The target is a winged helix-turn-helix transcriptional regulator from Mucilaginibacter: MAQKKTEEFSYPDQFISDVSIALSHPGRISIIRIIARKPGITTGELVEFLPFAQSTVSHHLKELIKTELISVSIDGKRSLYTLNENMWSRFARHYGRLVEELGIPDSHEAEPEQH

The starting design is a 67-residue minibinder: QFPSAEDFEFFNTQMVLLTKYLMAMKRGDKAALAEVKKHMKKHGISDKEMKQKVKMFLRLYGSDDDQ

Computed backbone of the complex, before any changes:
């Protein structure tokens, strides 16, 4: 059942695509950076760091929650946000492998001789 | 527009709960669904109101999947 559906696209490719959609807005990247620096930040606190209307922040948080790039815990009437470290590690692994597989020459030659 | 920071906080938490509800439904995750419903009831969200919010959310944001 699930194996048959993966035959259309590989899991790494589908996963990279899903995360890339979540990251396709610079406002969501800003939110991720703030949450990384302030684990457990509330929505109200987060808004104060952003040049967005409150409803825009709420929409961006929804998009990030859907991909599980951030985790949320509910404390009374508040939502507290942290990064989902496992999801980020998974994305870094799959995306890093994709870039490596492209075989792109390093045009900078600044890559050091360190080992 | 929100009258207070506390009203915005709660509005957003309701949106978070609805998002988690839809995720749990799509995955068939009964434990996650039960947890979301527990939080919704704690805040006085009726079953009728919850179903209305789910229908509106699905119409605006996503495809419908049967369990």
């Amino acid at each position: 059942m699930a194996q048959k559906k993966t035959e259309e696209f590989s899991y790494p490719d589908q996963f990279i695509s899903d995360v890339s959609i979540a990251l396709s807005h610079p406002g969501r990247i800003s939110i991720i950076r703030i949450i990384a620096r302030k684990p457990g930040i509330t929505t109200g606190e987060l808004v104060e760091f952003l040049p967005f209307a409150q409803s825009t922040v709420s929409h961006h948080l929804k998009e990030l929650i859907k991909t599980e790039l951030i985790s949320v815990s509910i404390d009374g009437k508040r939502s507290l946000y942290t990064l989902n470290e496992n999801m980020w590690s998974r994305f870094a692994r799959h995306y890093g492998r994709l870039v490596e597989e492209l075989g792109i020459p390093d045009s900078h030659e600044a890559e050091p001789e360190q080992h | 527009q929100f009258p207070s920071a506390e009203d915005f906080e709660f509005f957003n938490t309701q949106m978070v709960l609805l998002t988690k509800y839809l995720m749990a439904m799509k995955r068939g995750d009964k434990a996650a669904l039960a947890e979301v419903k527990k939080h919704m009831k704690k805040h006085g969200i009726s079953d009728k109101e919850m179903k209305q919010k789910v229908k509106m959310f699905l119409r605006l944001y996503g495809s419908d999947d049967d369990q």

The site spans target helices and strands, with nonpolar Val47, Ile65, Val72 and Ile74 set among polar and charged side chains. The binder lays its first helix across this surface, while its second meets the target around Gly76 and its third approaches Lys62. All structures and outcomes here are computational predictions, and no binding has been measured.

In the first round, Thr19Glu ranks far lower than the start. The threonine, in helix 1, rests against target Lys62, Ile65 and Lys66, whereas the glutamate variant cannot be placed reliably. Despite the nearby lysines, burying a charge beside Ile65 is probably too costly.

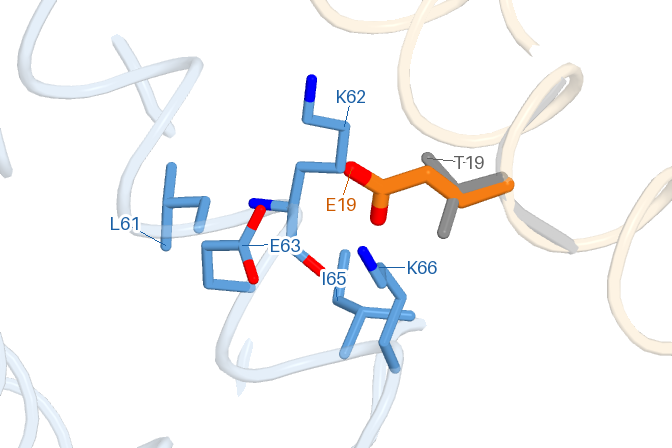
Thr19Glu overlaid on the earlier pose near target Lys62, Ile65 and Lys66, with the old side chain gray, the new orange and target residues blue. Throughout, dashed lines are the polar contacts of just the one model drawn; the text follows the consensus of the predictions, so the two can differ.

Phe8Met, also in helix 1, is predicted to bind worse. The ring covers target Thr43, Val47 and Gln54, while methionine only grazes Gln54, and binder Asn12 loses its hydrogen bonds to target Thr43 and Tyr81. A flexible chain seems a poor substitute for a broad, flat face.

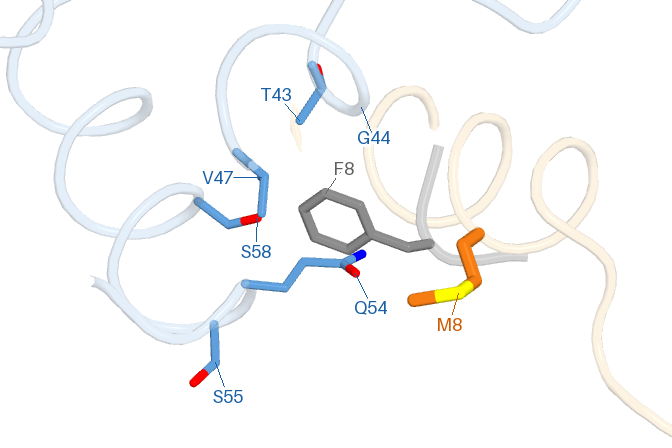
Phe8Met beside target Thr43, Val47 and Gln54.

With His43Phe in helix 2, the modelled interface improves, and this variant becomes the running best. Phenylalanine gives up histidine's hydrogen bond to the backbone of target Gly76 but still lies against Gly76 and Lys77. A nonpolar ring sheds water more easily, which may outweigh the lost bond.

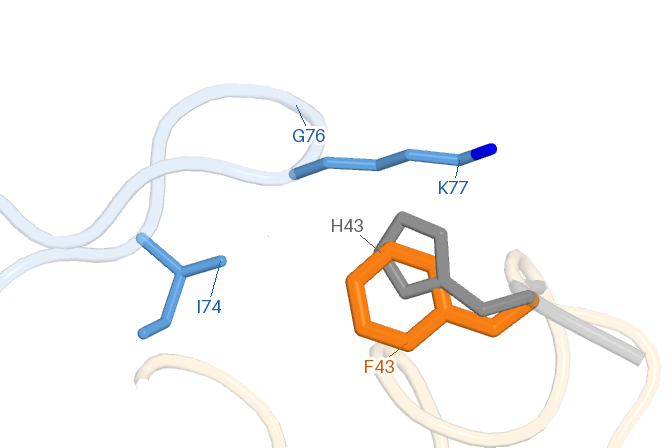
His43Phe with target Ile74, Gly76 and Lys77.

Predicted affinity falls with Phe8Gln. Like methionine, glutamine leaves target Thr43 and Val47 and only brushes Gln54. The binder shifts, and its Asn12 loses the same hydrogen bonds as before, suggesting that the ring also steadies the next helical turn.

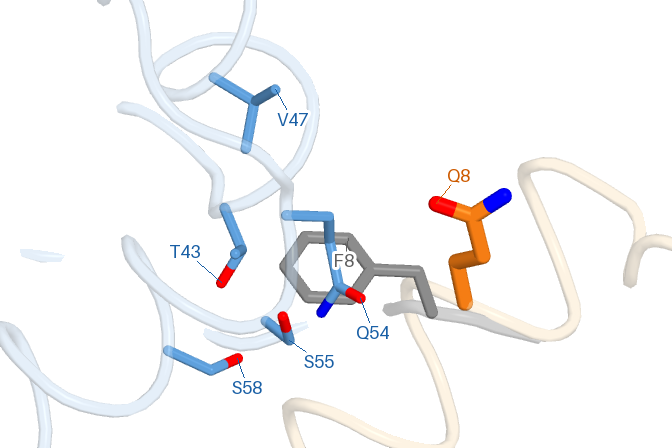
Phe8Gln beside target Thr43, Val47 and Gln54.

Leu18Ser ranks higher and is carried forward. Neither residue at this helix 1 position has a lasting target contact, so the effect is presumably indirect. Binder Met15 now reaches target Ser58 and Lys62, and binder Tyr61 meets Ser58, while binder Phe57 leaves Lys62.

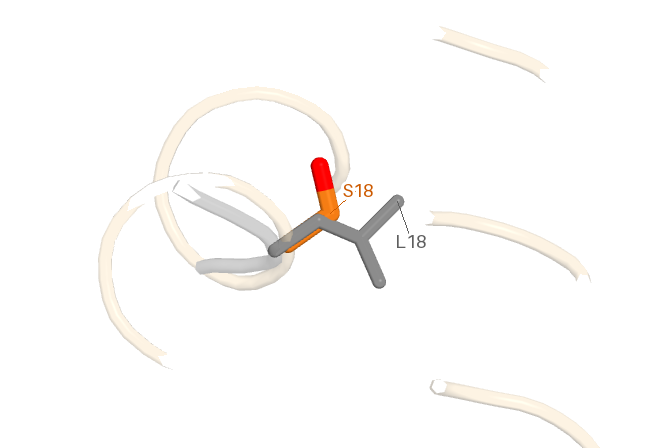
Leu18Ser, with no target residue near enough to show.

The next round pairs Asn12Thr with Arg27Tyr, and the modelled interface deteriorates sharply. Asparagine hydrogen-bonds to target Thr43, Ser58 and Tyr81, and of these bonds threonine keeps only that to Ser58. Farther along helix 1, tyrosine forfeits arginine's salt bridge to target Glu68, and the pose shifts. Either loss could be responsible.

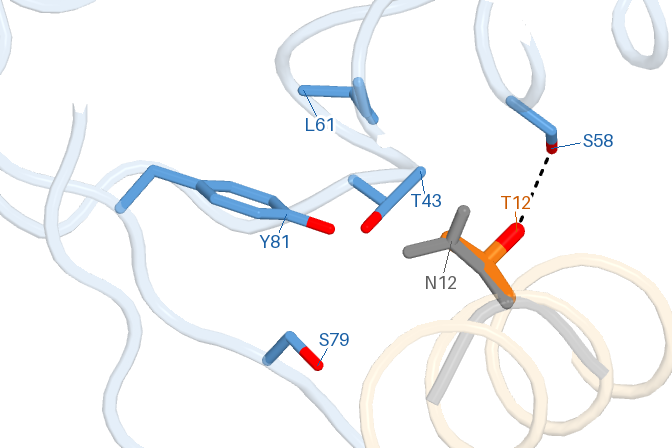
Asn12Thr among target Thr43, Ser58 and Tyr81.

Phe10Tyr leaves predicted affinity about level, and the running best stands. Either ring leans from helix 1 onto target Lys77, so the added hydroxyl appears to matter little.

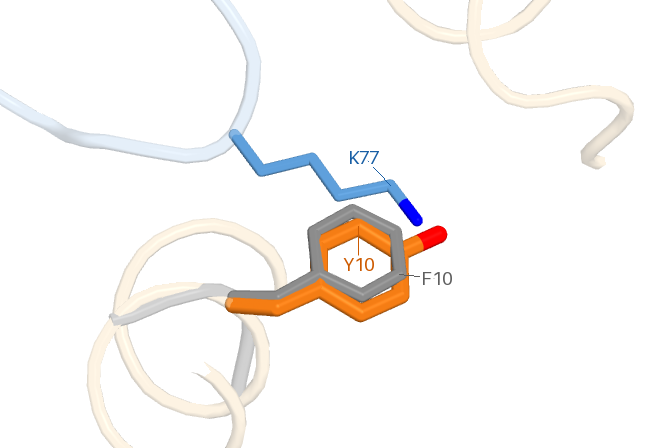
Phe10Tyr next to target Lys77.

Together, Leu17Glu and Leu58Met are predicted to bind far more weakly. The glutamate in helix 1 still touches target Ile74, but sets a charge against a hydrocarbon side chain, and binder Phe43 parts from target Gly76. In helix 3, methionine loses only a glancing contact with target Lys62. The glutamate is the likelier cause, though neither replacement is tested alone.

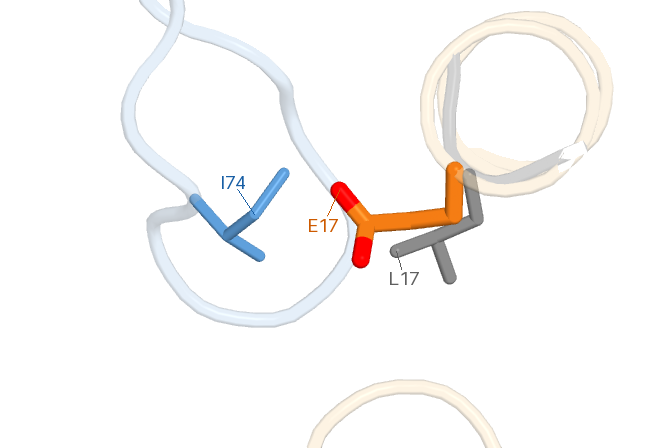
Leu17Glu next to target Ile74.

Asn12Asp ranks lower. Hydrogen bonds to target Thr43, Ser58 and Tyr81 all persist, so this residue's contacts do not explain the drop. A charged carboxylate may simply cost more to withdraw from water than a neutral amide.

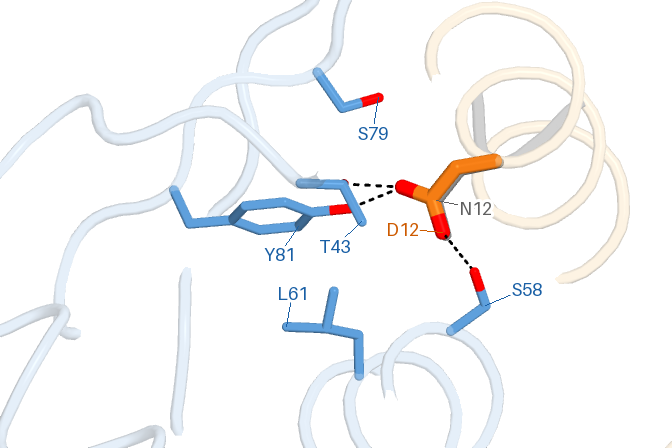
Asn12Asp among target Thr43, Ser58 and Tyr81.

Asp65Asn, in the binder's tail, ranks about the same and is not kept. It removes a negative charge near target Glu63, and the asparagine just skims target Ile21. Repulsion in a presumably mobile tail seems to cost little.

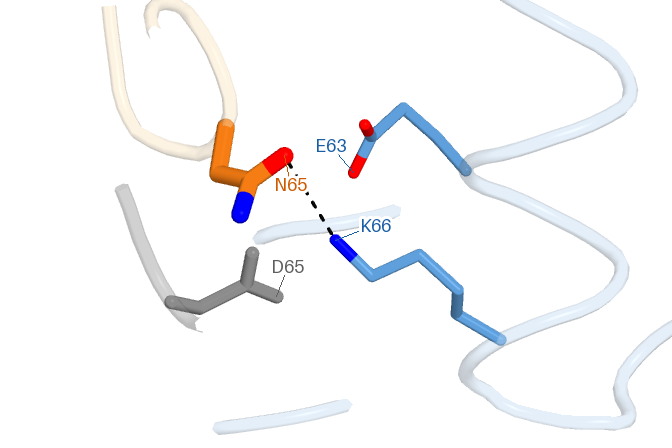
Asp65Asn near target Glu63 and Lys66, with the old binder overlaid on the new pose.

The ranking also holds steady for Asp47Glu, which is set aside. This helix 3 replacement preserves the charge, and neither side chain engages the target consistently.

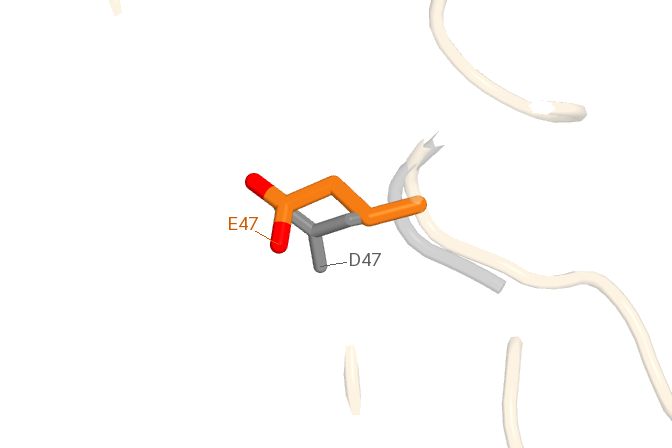
Asp47Glu, with no target residue within drawing range.

Tyr61Ile is predicted to bind about as well as the running best and is not retained. Tyrosine, in the tail, touches target Ser58, His59 and Lys62, while isoleucine finds no stable partner. New contacts may compensate, from binder Phe2 to target Gln54 and from binder Met15 to target Leu61 and Ile65.

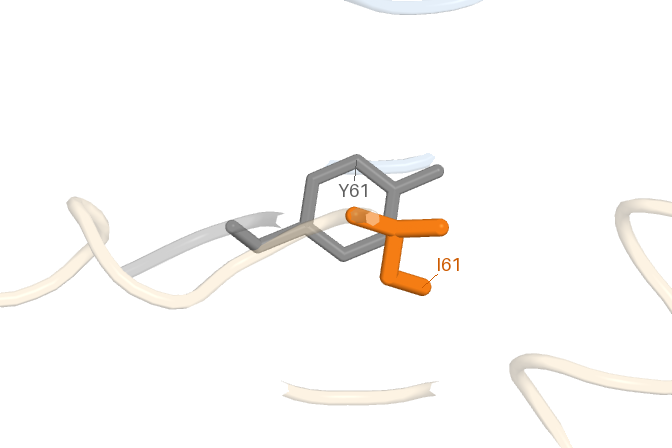
Tyr61Ile, with the old binder overlaid on the new pose and no target residue close enough to show.

With Glu9Lys and Arg27Ser, predicted affinity falls steeply. In helix 1, Glu9 hydrogen-bonds to target Thr42 and the Gly44 backbone and lies against Arg78, while binder Arg27 pairs with target Glu68. The variant has no dependable pose. Reversing a charge beside Arg78 and removing the salt bridge are both plausible causes.

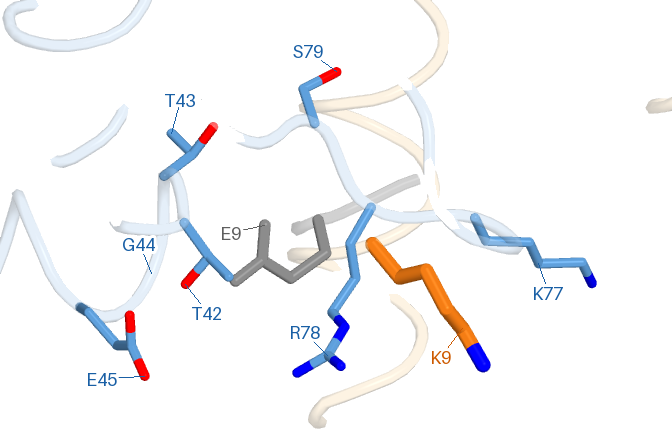
Glu9Lys overlaid on the earlier pose near target Thr42, Gly44 and Arg78.

His39Tyr leaves the ranking essentially unchanged, so the running best stays. Tyrosine takes over histidine's contact from helix 2 to target Ile74, which apparently accepts either ring.

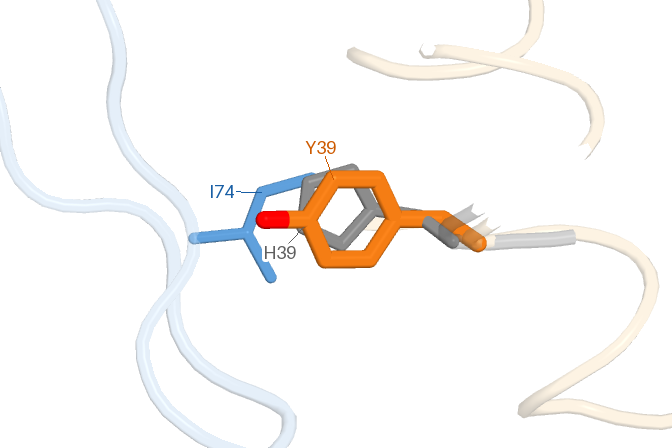
His39Tyr next to target Ile74.

Phe10Gln combined with Met23Tyr ranks far lower. Glutamine maintains the contact with target Lys77. Methionine, late in helix 1, spans target Ile65, Lys66 and Glu68, but tyrosine reaches only Lys66. A rigid ring may fit poorly there, although losing the ring at position 10 could also contribute.

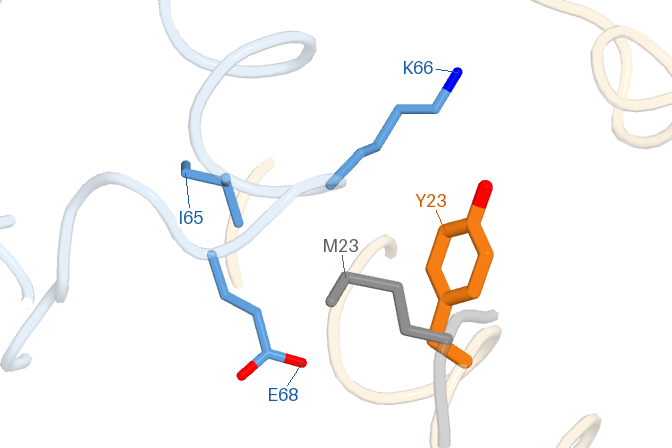
Met23Tyr with target Ile65, Lys66 and Glu68.

Ser63His makes no appreciable difference to predicted affinity and is dropped. This tail position trades faint contacts with target Glu63 and Lys66 for an equally marginal approach to His59.

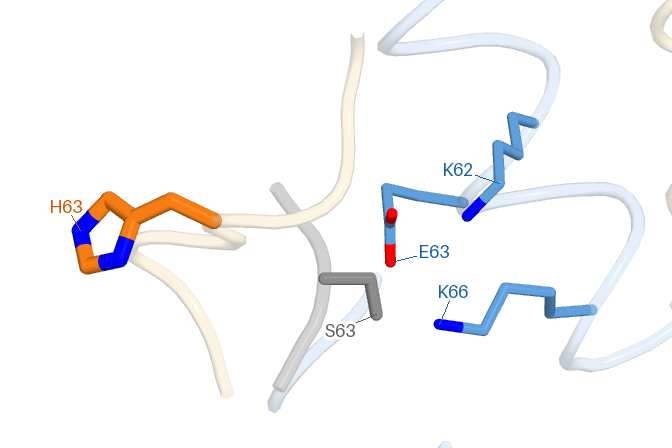
Ser63His near target Lys62, Glu63 and Lys66.

The modelled interface deteriorates with Met23Val. Valine keeps target Lys66 but loses Ile65 and Glu68, as tyrosine does, and binder Leu17 comes away from target Ile74. Since both a bulkier and a shorter residue lose these contacts, methionine's combination of reach and flexibility probably matters.

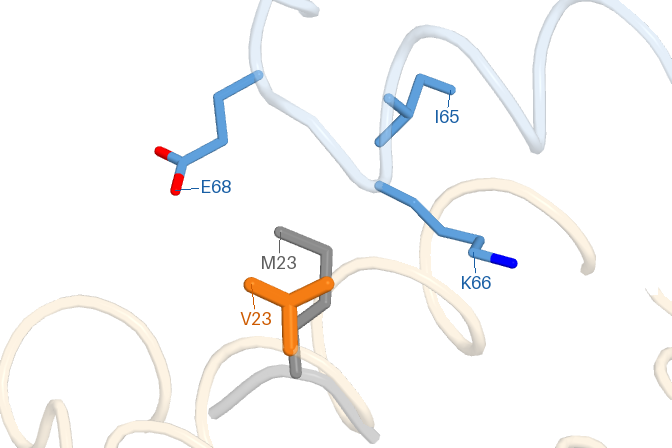
Met23Val with target Ile65, Lys66 and Glu68.

His39Tyr returns alongside Leu58Asn, and the pair is predicted to bind more tightly, becoming the running best. Tyrosine again sits on target Ile74, while asparagine turns leucine's slight contact with target Lys62 into a hydrogen bond. Because His39Tyr alone is neutral, the gain likely comes from Leu58Asn, by itself or together with the tyrosine.

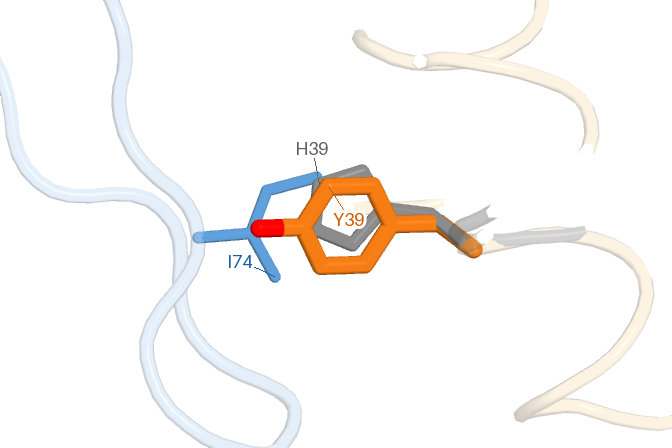
His39Tyr in the paired variant, beside target Ile74.

Phe43Tyr with Leu60Ile ranks about level and is not adopted. Tyrosine exchanges packing against target Gly76 and Lys77 for a hydrogen bond to the Gly76 backbone, and position 60 in helix 3 remains without a regular target partner. Binder Asp65 gains a salt bridge to target Lys66, with no evident net benefit.

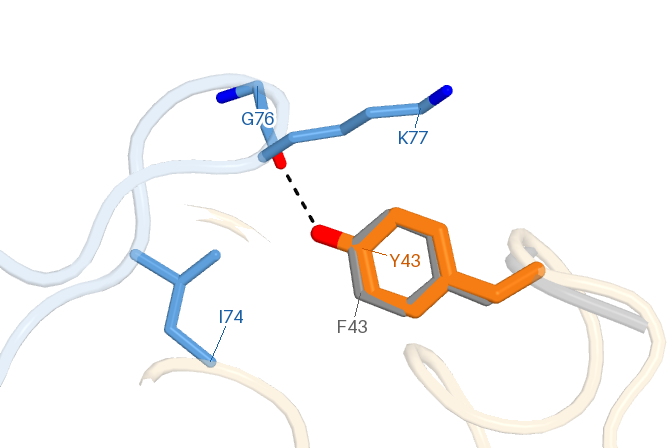
Phe43Tyr with target Ile74, Gly76 and Lys77.

The best design overall carries Leu18Ser, His39Tyr, His43Phe and Leu58Asn. It ranks far higher than the start and has a confidently predicted interface. Its sequence is: QFPSAEDFEFFNTQMVLSTKYLMAMKRGDKAALAEVKKYMKKFGISDKEMKQKVKMFNRLYGSDDDQ

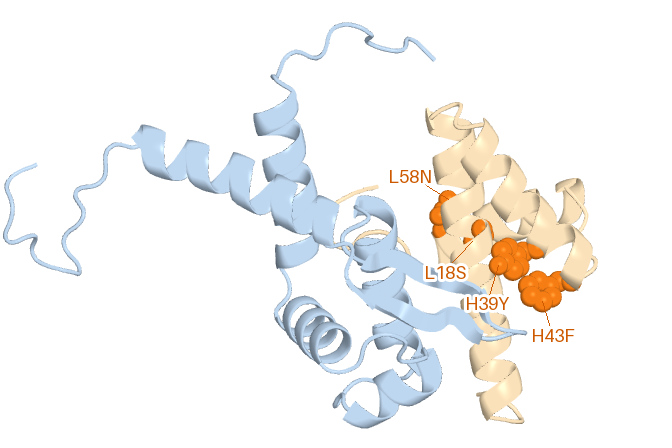
The final complex, with the target pale blue, the binder pale orange and side chains that differ from the start as orange spheres.

Against this target, the predictions favor a binder whose first helix carries most of the interface. Its packing calls for an aromatic ring at position 8 over target Thr43, Val47 and Gln54, a small uncharged residue at 19 against Ile65, and a long, flexible methionine at 23. At 12, a neutral amide is preferred among the target's hydroxyl groups. Binder Glu9 near target Arg78, Leu17 on target Ile74 and Arg27 opposite target Glu68 also look worth keeping, although that evidence comes from paired replacements.

Beyond this helix, the predictions favor phenylalanine at binder position 43 against target Gly76 and Lys77, and probably a hydrogen-bond acceptor at 58 for target Lys62. Serine at 18 appears to help indirectly, and the tail tolerates the changes tried. The things to avoid are negative charge at binder positions 12, 19 and probably 17, loss of the ring at 8, and short or rigid side chains at 23.